# Reading a nanobody interface on a transcobalamin-like domain

The starting design is a 121-residue nanobody set against a transcobalamin-like C-terminal domain-containing protein from Bacillaceae.

Target sequence: MKKFNWIFLLLTLSMFIVGCQANDQTSNTNGTVTITISENKQEEIIATKEIELNDETNLMTLMEENFDIVVEGDGFITAIEGEEQVPDNNLYWMYTVNGEQANVGASDFELSPNDKVNFDLQEVSY

Starting nanobody: QVQLQESGGGLEQPGGSLRLSCATSGVGIEILAMGWYRQAPGKQRELVATFNRGGKTKYADFVEGRFTISRDNAKNTVYLQMNGLRPEDTAVYYCHALIMNLLKPVPQEYWGQGTQVTVSS

Modelled complex:
Amino acid sequence: MKKFNWIFLLLTLSMFIVGCQANDQTSNTNGTVTITISENKQEEIIATKEIELNDETNLMTLMEENFDIVVEGDGFITAIEGEEQVPDNNLYWMYTVNGEQANVGASDFELSPNDKVNFDLQEVSY
Amino acid sequence: QVQLQESGGGLEQPGGSLRLSCATSGVGIEILAMGWYRQAPGKQRELVATFNRGGKTKYADFVEGRFTISRDNAKNTVYLQMNGLRPEDTAVYYCHALIMNLLKPVPQEYWGQGTQVTVSS
Repeated sequence: MKKFNWIFLLLTLSMFIVGCQANDQTSNTNGTVTITISENKQEEIIATKEIELNDETNLMTLMEENFDIVVEGDGFITAIEGEEQVPDNNLYWMYTVNGEQANVGASDFELSPNDKVNFDLQEVSY
Repeated sequence: QVQLQESGGGLEQPGGSLRLSCATSGVGIEILAMGWYRQAPGKQRELVATFNRGGKTKYADFVEGRFTISRDNAKNTVYLQMNGLRPEDTAVYYCHALIMNLLKPVPQEYWGQGTQVTVSS
């Protein structure tokens, strides 16, 4: 009898707490991502931001909202935080998601909670 | 899907010559940079020669004018002409490219499988 009543009290508290937690957790956040801007194969960190995904998961949109970027053509990022790529020196912005080289442009990438994105300005020839 | 295919490796005597080729396959691609790396047993992979999008070339110091990188844009193929071969040129030679798909405008790195060059001592 005490165990059965205690279980019912836990269920009602859980439903109240779940209601509050669900309202706070499910209606207000989609989790966070981390975007790091670096150069020279991550030897130099320019910026790191933890970004809430709320109602926006598009990588290009988050980059435009959170960093100073230059985009050419159909979504080719050519500068981030004032650091411009230099094609004559094979110096390009490249990005990874969770350590994996990107295979689509940032305009076509939708992030998930806990994704770790790294944009790195690197020289291909070395 | 992008693939790099090397060919032209083999066994040579000191002072001999080899011509390496690297053909790039893929549709709707733009090559931003392309070149050759090598790796000898027990050593780190090192640049041999590269070119940028504009055709400017860069060579490692050890090349000493003996190797020439060139390209045929119509065939998406890069060549390494290797002259004056020495035993210390013995290594696996890898084609390397930085490529952008026109529908997916982000640079991506690609490596070939490697081709063995052996120069007898």

Numbering runs sequentially along each chain and follows no antibody scheme. Every structure and binding outcome here comes from computational prediction, not measurement.

The nanobody's CDR3 loop lies across target strand residues Phe76, Tyr92 and Met94 and along the target loop from Gln101 to Gly105. CDR1 meets the target's Asn90 and Tyr92, while CDR2 and the framework reach its Asp88 and its tail, Glu123 to Tyr126.

Each step makes replacements in the nanobody and is compared with the baseline, the best design so far.

## CDR1 and CDR2

Step 1. Ala33 in CDR1 rests against the target's Asn90. What does the bulkier A33I do?

Result: It is predicted to destabilize the complex, and the baseline stays. The variant has no reliable pose, so contacts cannot explain why.

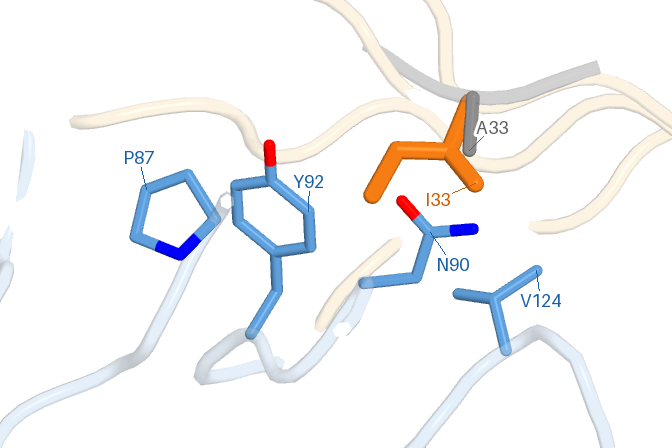
A33I overlaid on the earlier pose near target Asn90, Tyr92 and Val124, with the old side chain gray, the new one orange and target residues blue. Only one of the repeated predictions is pictured each time, with dashes for its possible hydrogen bonds; a bond that most other predictions lack is treated as absent in the text.

Step 2. Leu32 packs against target Tyr92, and Thr50 against target Ser125. How do L32F and T50E fare together?

Result: The pair is predicted to destabilize the complex and is dropped. No dependable pose emerges. A ring may crowd position 32, or a negative charge may suit this acidic target poorly, but neither is tested alone.

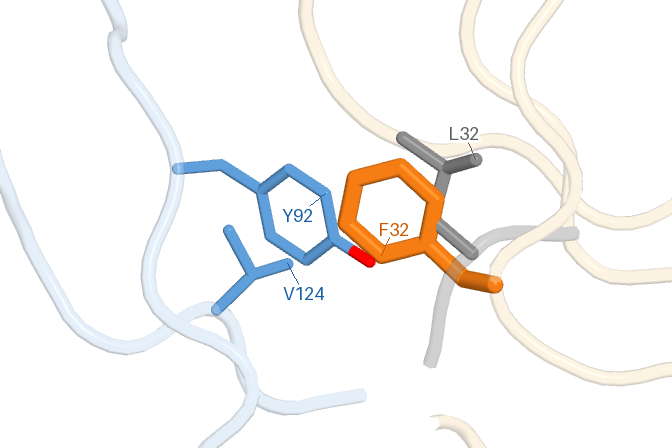
L32F beside target Tyr92 and Val124.

Step 3. Phe51 in CDR2 only grazes the target's Asn90. What follows from F51T?

Result: Destabilization is predicted, with the pose left uncertain, so Phe51 stays. Since it has so little target contact, its ring may instead support the nanobody's own fold.

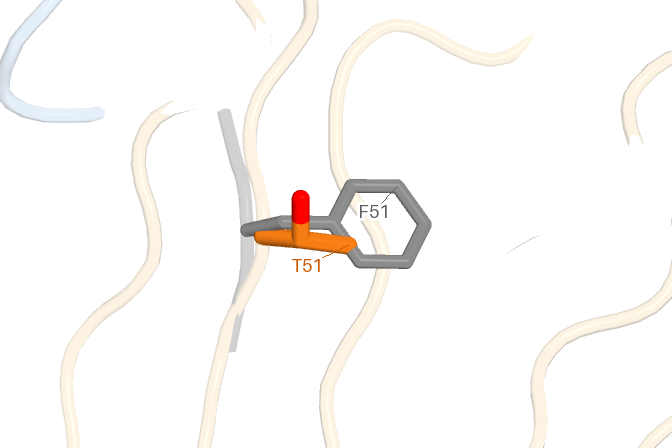
F51T overlaid on the earlier pose, with no target residue close enough to draw.

## CDR3 and its neighbouring loops

Step 4. Gln108 lies against target Gln101, Ala102 and Asn103 and hydrogen-bonds to the Ala102 backbone. What is the effect of Q108G?

Result: The replacement is predicted to destabilize the complex and is not kept. Its placement is unresolved, but glycine plausibly gives up that bond and loosens the loop.

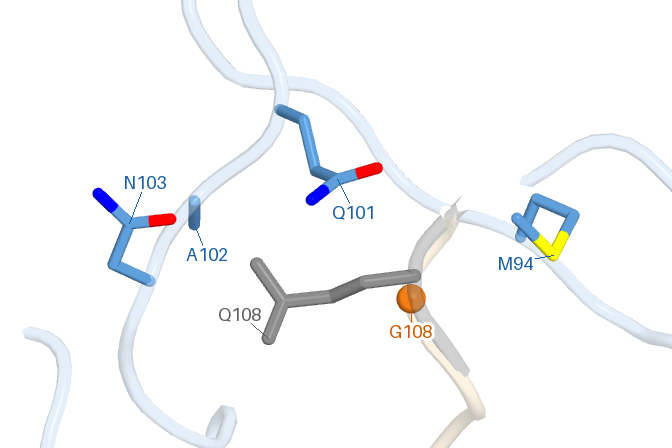
Q108G near target Gln101, Ala102 and Asn103.

Step 5. Pro105 sits against the target's Gly75 and Phe76. How does P105S compare?

Result: Serine is predicted to stabilize the complex, and this becomes the baseline. It hydrogen-bonds to the backbones of target Gly75 and Ala106, pairs backbone to backbone with target Ile77, and packs against target Ile77, Gly105 and Ala106. The nanobody's Val106 gains target Trp93 and Met94, although its Tyr37 loses hydrogen bonds to the target's tail. Removing proline frees a backbone NH and relaxes the loop, which probably lets it settle more closely.

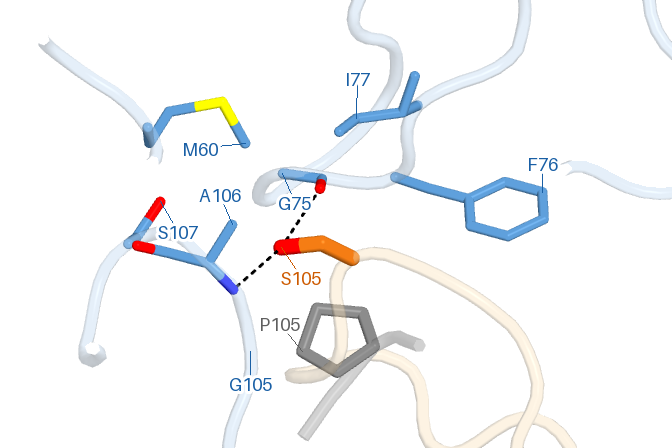
P105S among target Gly75, Phe76, Ile77 and Ala106.

Step 6. Leu32 touches target Tyr92, and Val106 now packs against target Trp93, Met94 and Tyr95. What happens with L32I and V106Y?

Result: Together they are predicted to destabilize the complex strongly, and both are discarded. No trustworthy pose is found. Tyrosine may be too large for valine's site, though L32I could contribute.

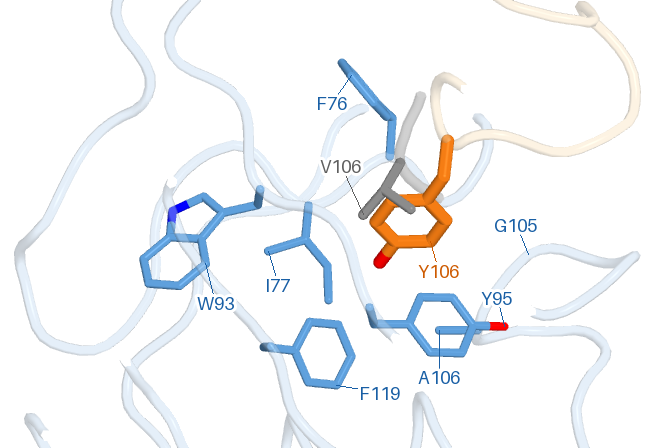
V106Y near target Phe76, Trp93 and Tyr95.

Step 7. With Val106 still against target Trp93, Met94 and Tyr95, what does V106P do alone?

Result: Strong destabilization is predicted, with no settled pose, and valine stays. Proline is similar in size, so its rigid backbone and missing NH are the likelier problems.

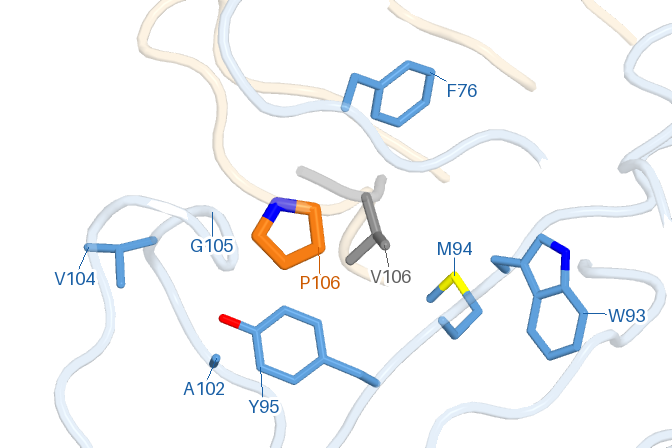
V106P near target Trp93, Met94 and Tyr95.

Step 8. Ala33 brushes target Asn90 and Ser125, Lys56 brushes target Asn89, and Leu102 brushes target Asp74. How do A33G, K56P and L102Q fare?

Result: The trio is predicted to destabilize the complex greatly and is set aside. The variant cannot be placed reliably, and such light contacts explain little. Glycine and proline might disturb the loops' shapes.

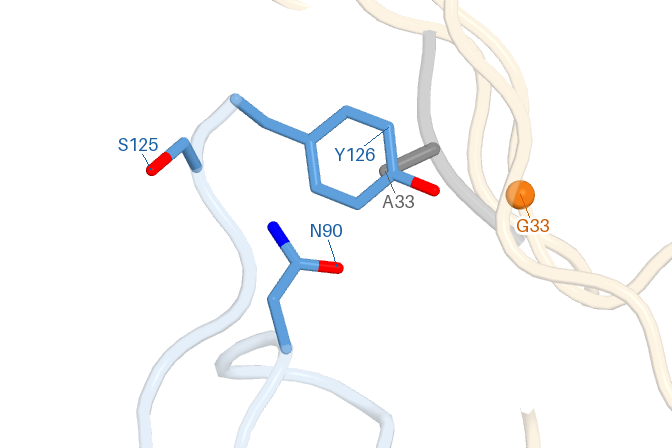
A33G near target Asn90, Ser125 and Tyr126.

Step 9. In the current baseline, Gln108 packs only against target Gln101. What does Q108G do here?

Result: It is again predicted to destabilize the complex, without a clear pose, and Gln108 remains. The same outcome with fewer contacts to lose suggests that added loop flexibility is part of the cost.

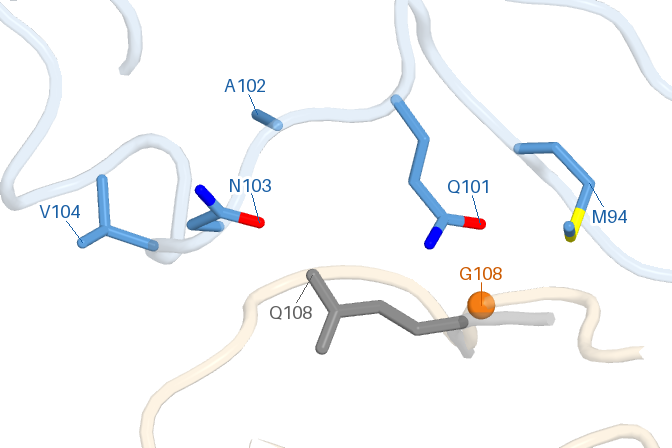
Q108G near target Met94, Gln101 and Asn103.

Step 10. Ser105 hydrogen-bonds to the backbone at target Gly75, Ile77 and Ala106. What comes of S105V?

Result: Valine is predicted to destabilize the complex, so serine stays. The pose is uncertain, but a branched, nonpolar side chain may fit badly where the hydroxyl meets the target's backbone in this baseline.

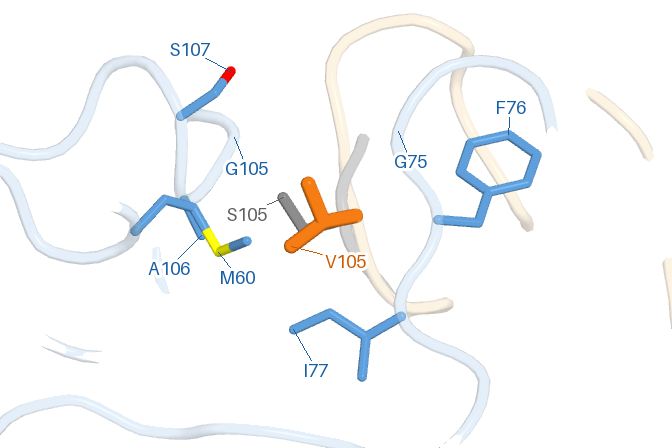
S105V among target Gly75, Ile77 and Ala106.

## Both flanks of the interface

Step 11. Thr50 touches target Ser125. Lys104 packs against target Val104 and hydrogen-bonds to the target's Asn103 backbone. What do T50Y and K104Y change?

Result: Predicted stability is essentially unchanged, and the baseline stands. Tyr50 meets target Tyr126, while Tyr104 keeps lysine's contacts and adds packing against target Asn103. Both sites seem to tolerate a ring, unless opposing effects cancel.

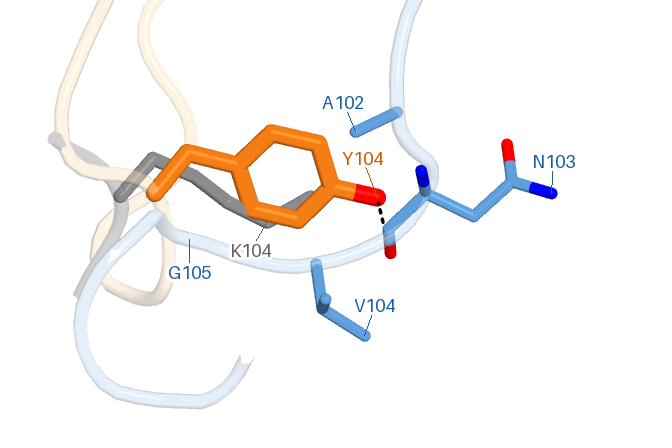
K104Y beside target Asn103 and Val104.

Step 12. Gly54 has no steady target contact, and Pro107 packs against target Phe76, Tyr92 and Met94. Glu109 touches target Met94, and its backbone hydrogen-bonds to target Gln101. How do G54H, P107L and E109I fare?

Result: They are predicted to stabilize the complex greatly, and all three enter the baseline. His54 hydrogen-bonds to target Asp88, and Leu107 keeps proline's partners. Ile109 retains glutamate's contacts and adds target Val124. Elsewhere, the nanobody's Lys58 forms a salt bridge with target Glu123, while its Ser105 loses the bond to target Gly75. Better coverage of a hydrophobic patch, one less negative charge and the new hydrogen bond could all help, but their shares are unknown.

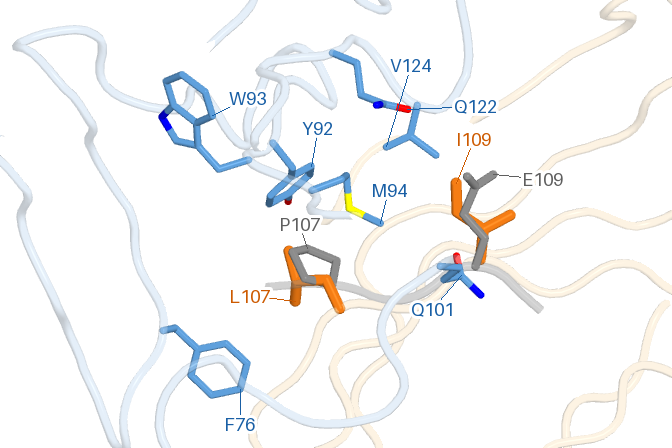
P107L and E109I against target Phe76, Tyr92, Met94 and Val124.

Step 13. Ala33 lightly touches target Asn90. Ser105 now packs against target Phe76 and hydrogen-bonds to the target's Asp74 backbone. What happens with A33I and S105R?

Result: This pair is predicted to stabilize the complex and is carried forward. Ile33 packs against target Asn90, Tyr92 and Val124. Arg105 lies against target Asp74 and Phe76, forms a salt bridge with target Asp108, and pairs with the target's Gly105 backbone. The nanobody's Asn52 and Lys56 gain hydrogen bonds to target Asn90 and Asn89, respectively. Neither replacement is isolated, but the contrast with step 1 suggests that isoleucine's effect depends on the surrounding design.

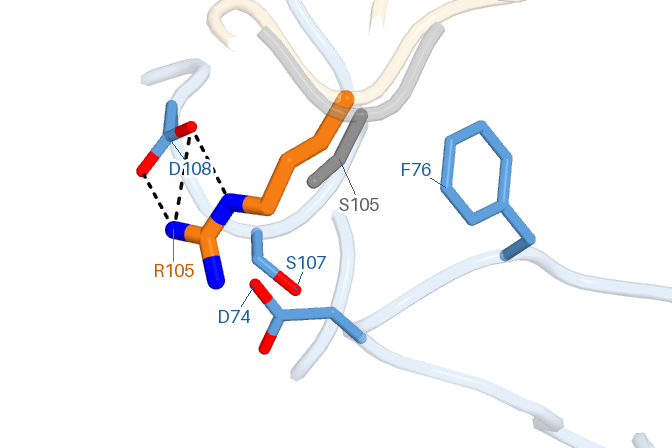
S105R near target Asp74, Phe76 and Asp108.

Step 14. Lys58 and Arg105 form salt bridges with target Glu123 and Asp108, respectively. Gln108 touches target Gln101 and hydrogen-bonds to the target's Ala102 backbone. What do K58F, R105F and Q108N do?

Result: The set is predicted to destabilize the complex, leaving the baseline in place. Phe58 packs against target Tyr126, Phe105 lies against target Asp74 and Phe76, and Asn108 keeps glutamine's contacts. Both salt bridges disappear, as does the backbone pairing with target Gly105. Trading two positive charges for bulky rings may be unfavorable near acidic residues, but no single cause is established.

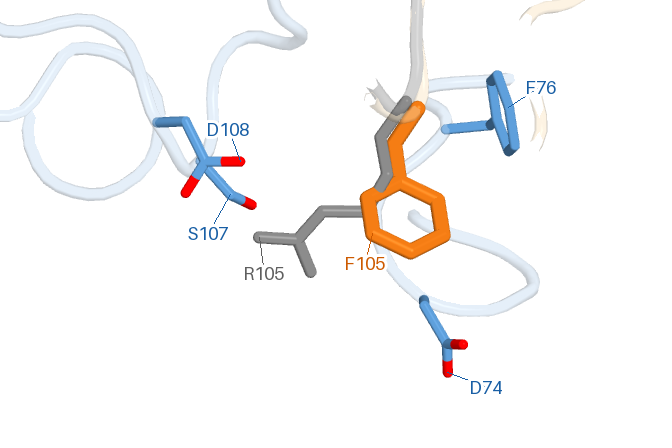
R105F near target Asp74, Phe76 and Asp108.

## The target's aromatic residues

Step 15. Thr50 rests against target Ser125. What is the effect of T50G?

Result: Glycine is predicted to stabilize the complex and joins the baseline. It only skims target Tyr126, but the nanobody's Ile33 and Tyr37 now pack against that residue, and its Lys56 bonds to the target's Asp88 backbone. Removing the side chain may let the target's tail settle differently. The gain comes despite Lys58 losing its salt bridge to target Glu123.

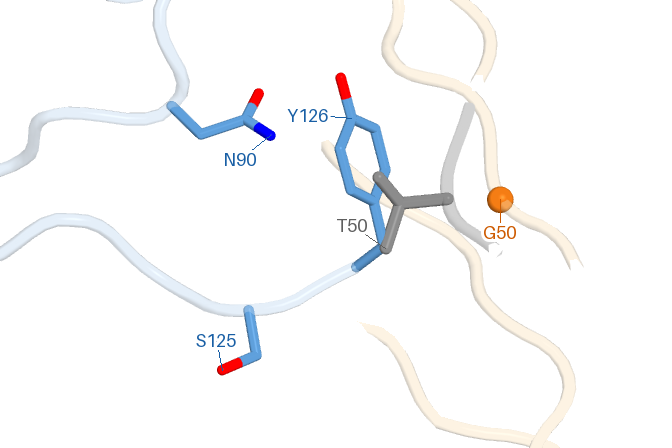
T50G near target Asn90, Ser125 and Tyr126.

Step 16. Arg105 packs against target Asp74 and Phe76, forms salt bridges with target Asp74 and Asp108, and pairs with the target's Gly105 backbone. How does R105G compare?

Result: The complex is predicted to be about as stable as before, and arginine is retained. The new glycine makes only faint contact with target Phe76 and Gly105. The salt bridges apparently add little overall, perhaps because water competes for exposed charges. Their loss is therefore a doubtful explanation for step 14.

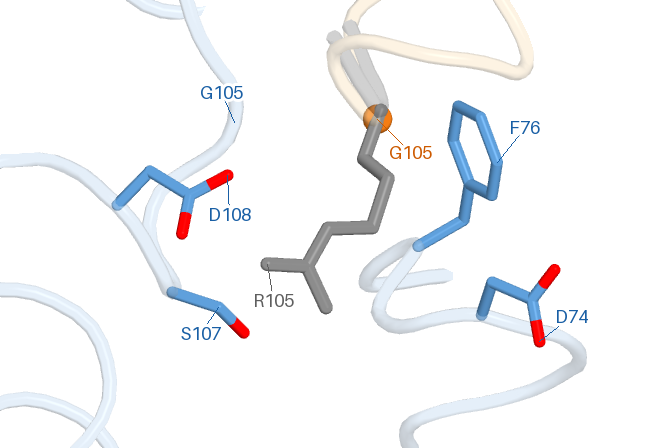
R105G near target Asp74, Phe76, Gly105 and Asp108.

Step 17. Leu32 packs against target Tyr92. What does the shorter L32V do?

Result: No clear change in stability is predicted, so leucine stays. Val32 still reaches target Tyr92, suggesting that a smaller aliphatic group suffices. The nanobody's Leu102 and Leu107 lose contact with target Phe76, while its Arg105 gains a bond to the target's Asp74 backbone.

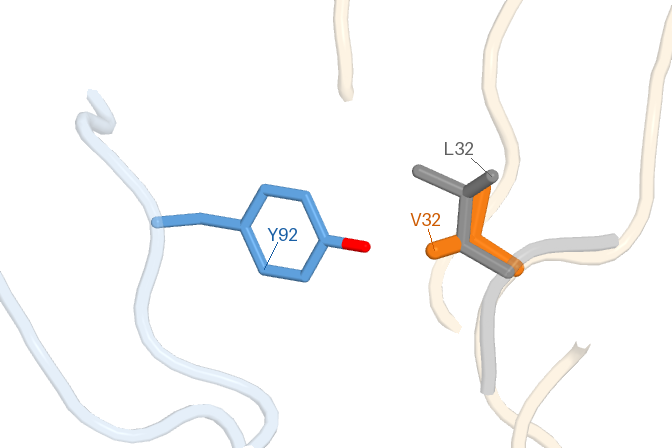
L32V beside target Tyr92.

## The whole interface

The best design comes from step 15 and carries A33I, T50G, G54H, P105R, P107L and E109I. Its interface is modelled with confidence, and the replacements together are predicted to stabilize the complex greatly relative to the start.

Final nanobody: QVQLQESGGGLEQPGGSLRLSCATSGVGIEILIMGWYRQAPGKQRELVAGFNRHGKTKYADFVEGRFTISRDNAKNTVYLQMNGLRPEDTAVYYCHALIMNLLKRVLQIYWGQGTQVTVSS

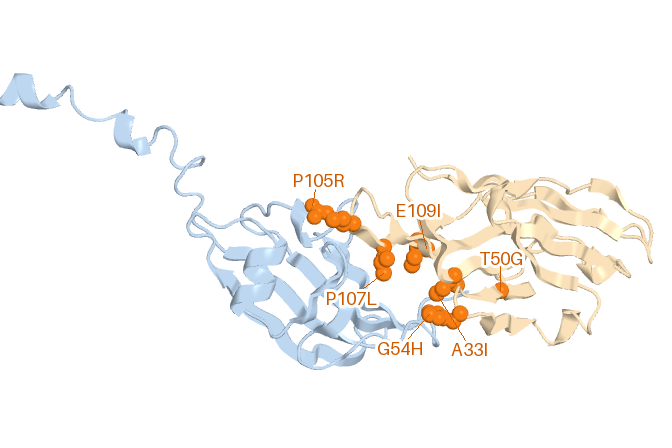
The final complex, with the target pale blue, the nanobody pale orange and side chains that differ from the start as orange spheres.

The predictions favor hydrophobic coverage of the target's Phe76, Tyr92, Met94 and Val124, supplied by nanobody Leu32, Ile33, Leu98, Met100, Leu102, Leu107 and Ile109. Along the target loop from Gln101 to Gly105, they favor the nanobody's compact Val106 and a polar side chain at 108, such as glutamine, that can bond to the target's backbone.

At the edges, the favored design places hydrogen-bonding nanobody residues Asn52, His54 and Lys56 against target Asp88, Asn89 and Asn90. With glycine at nanobody position 50, target Tyr126 nestles among the nanobody's Ile33, Tyr37, Leu47, Lys58 and His96. Position 105 accepts arginine or glycine in that design, so its charge appears optional.

In the nanobody, the predictions argue against proline at 106, glycine at 108 and threonine at 51. They also prefer serine to proline or valine at 105 in the designs where these are compared. Tyrosine at 106 is suspect, though it is only tested alongside another replacement.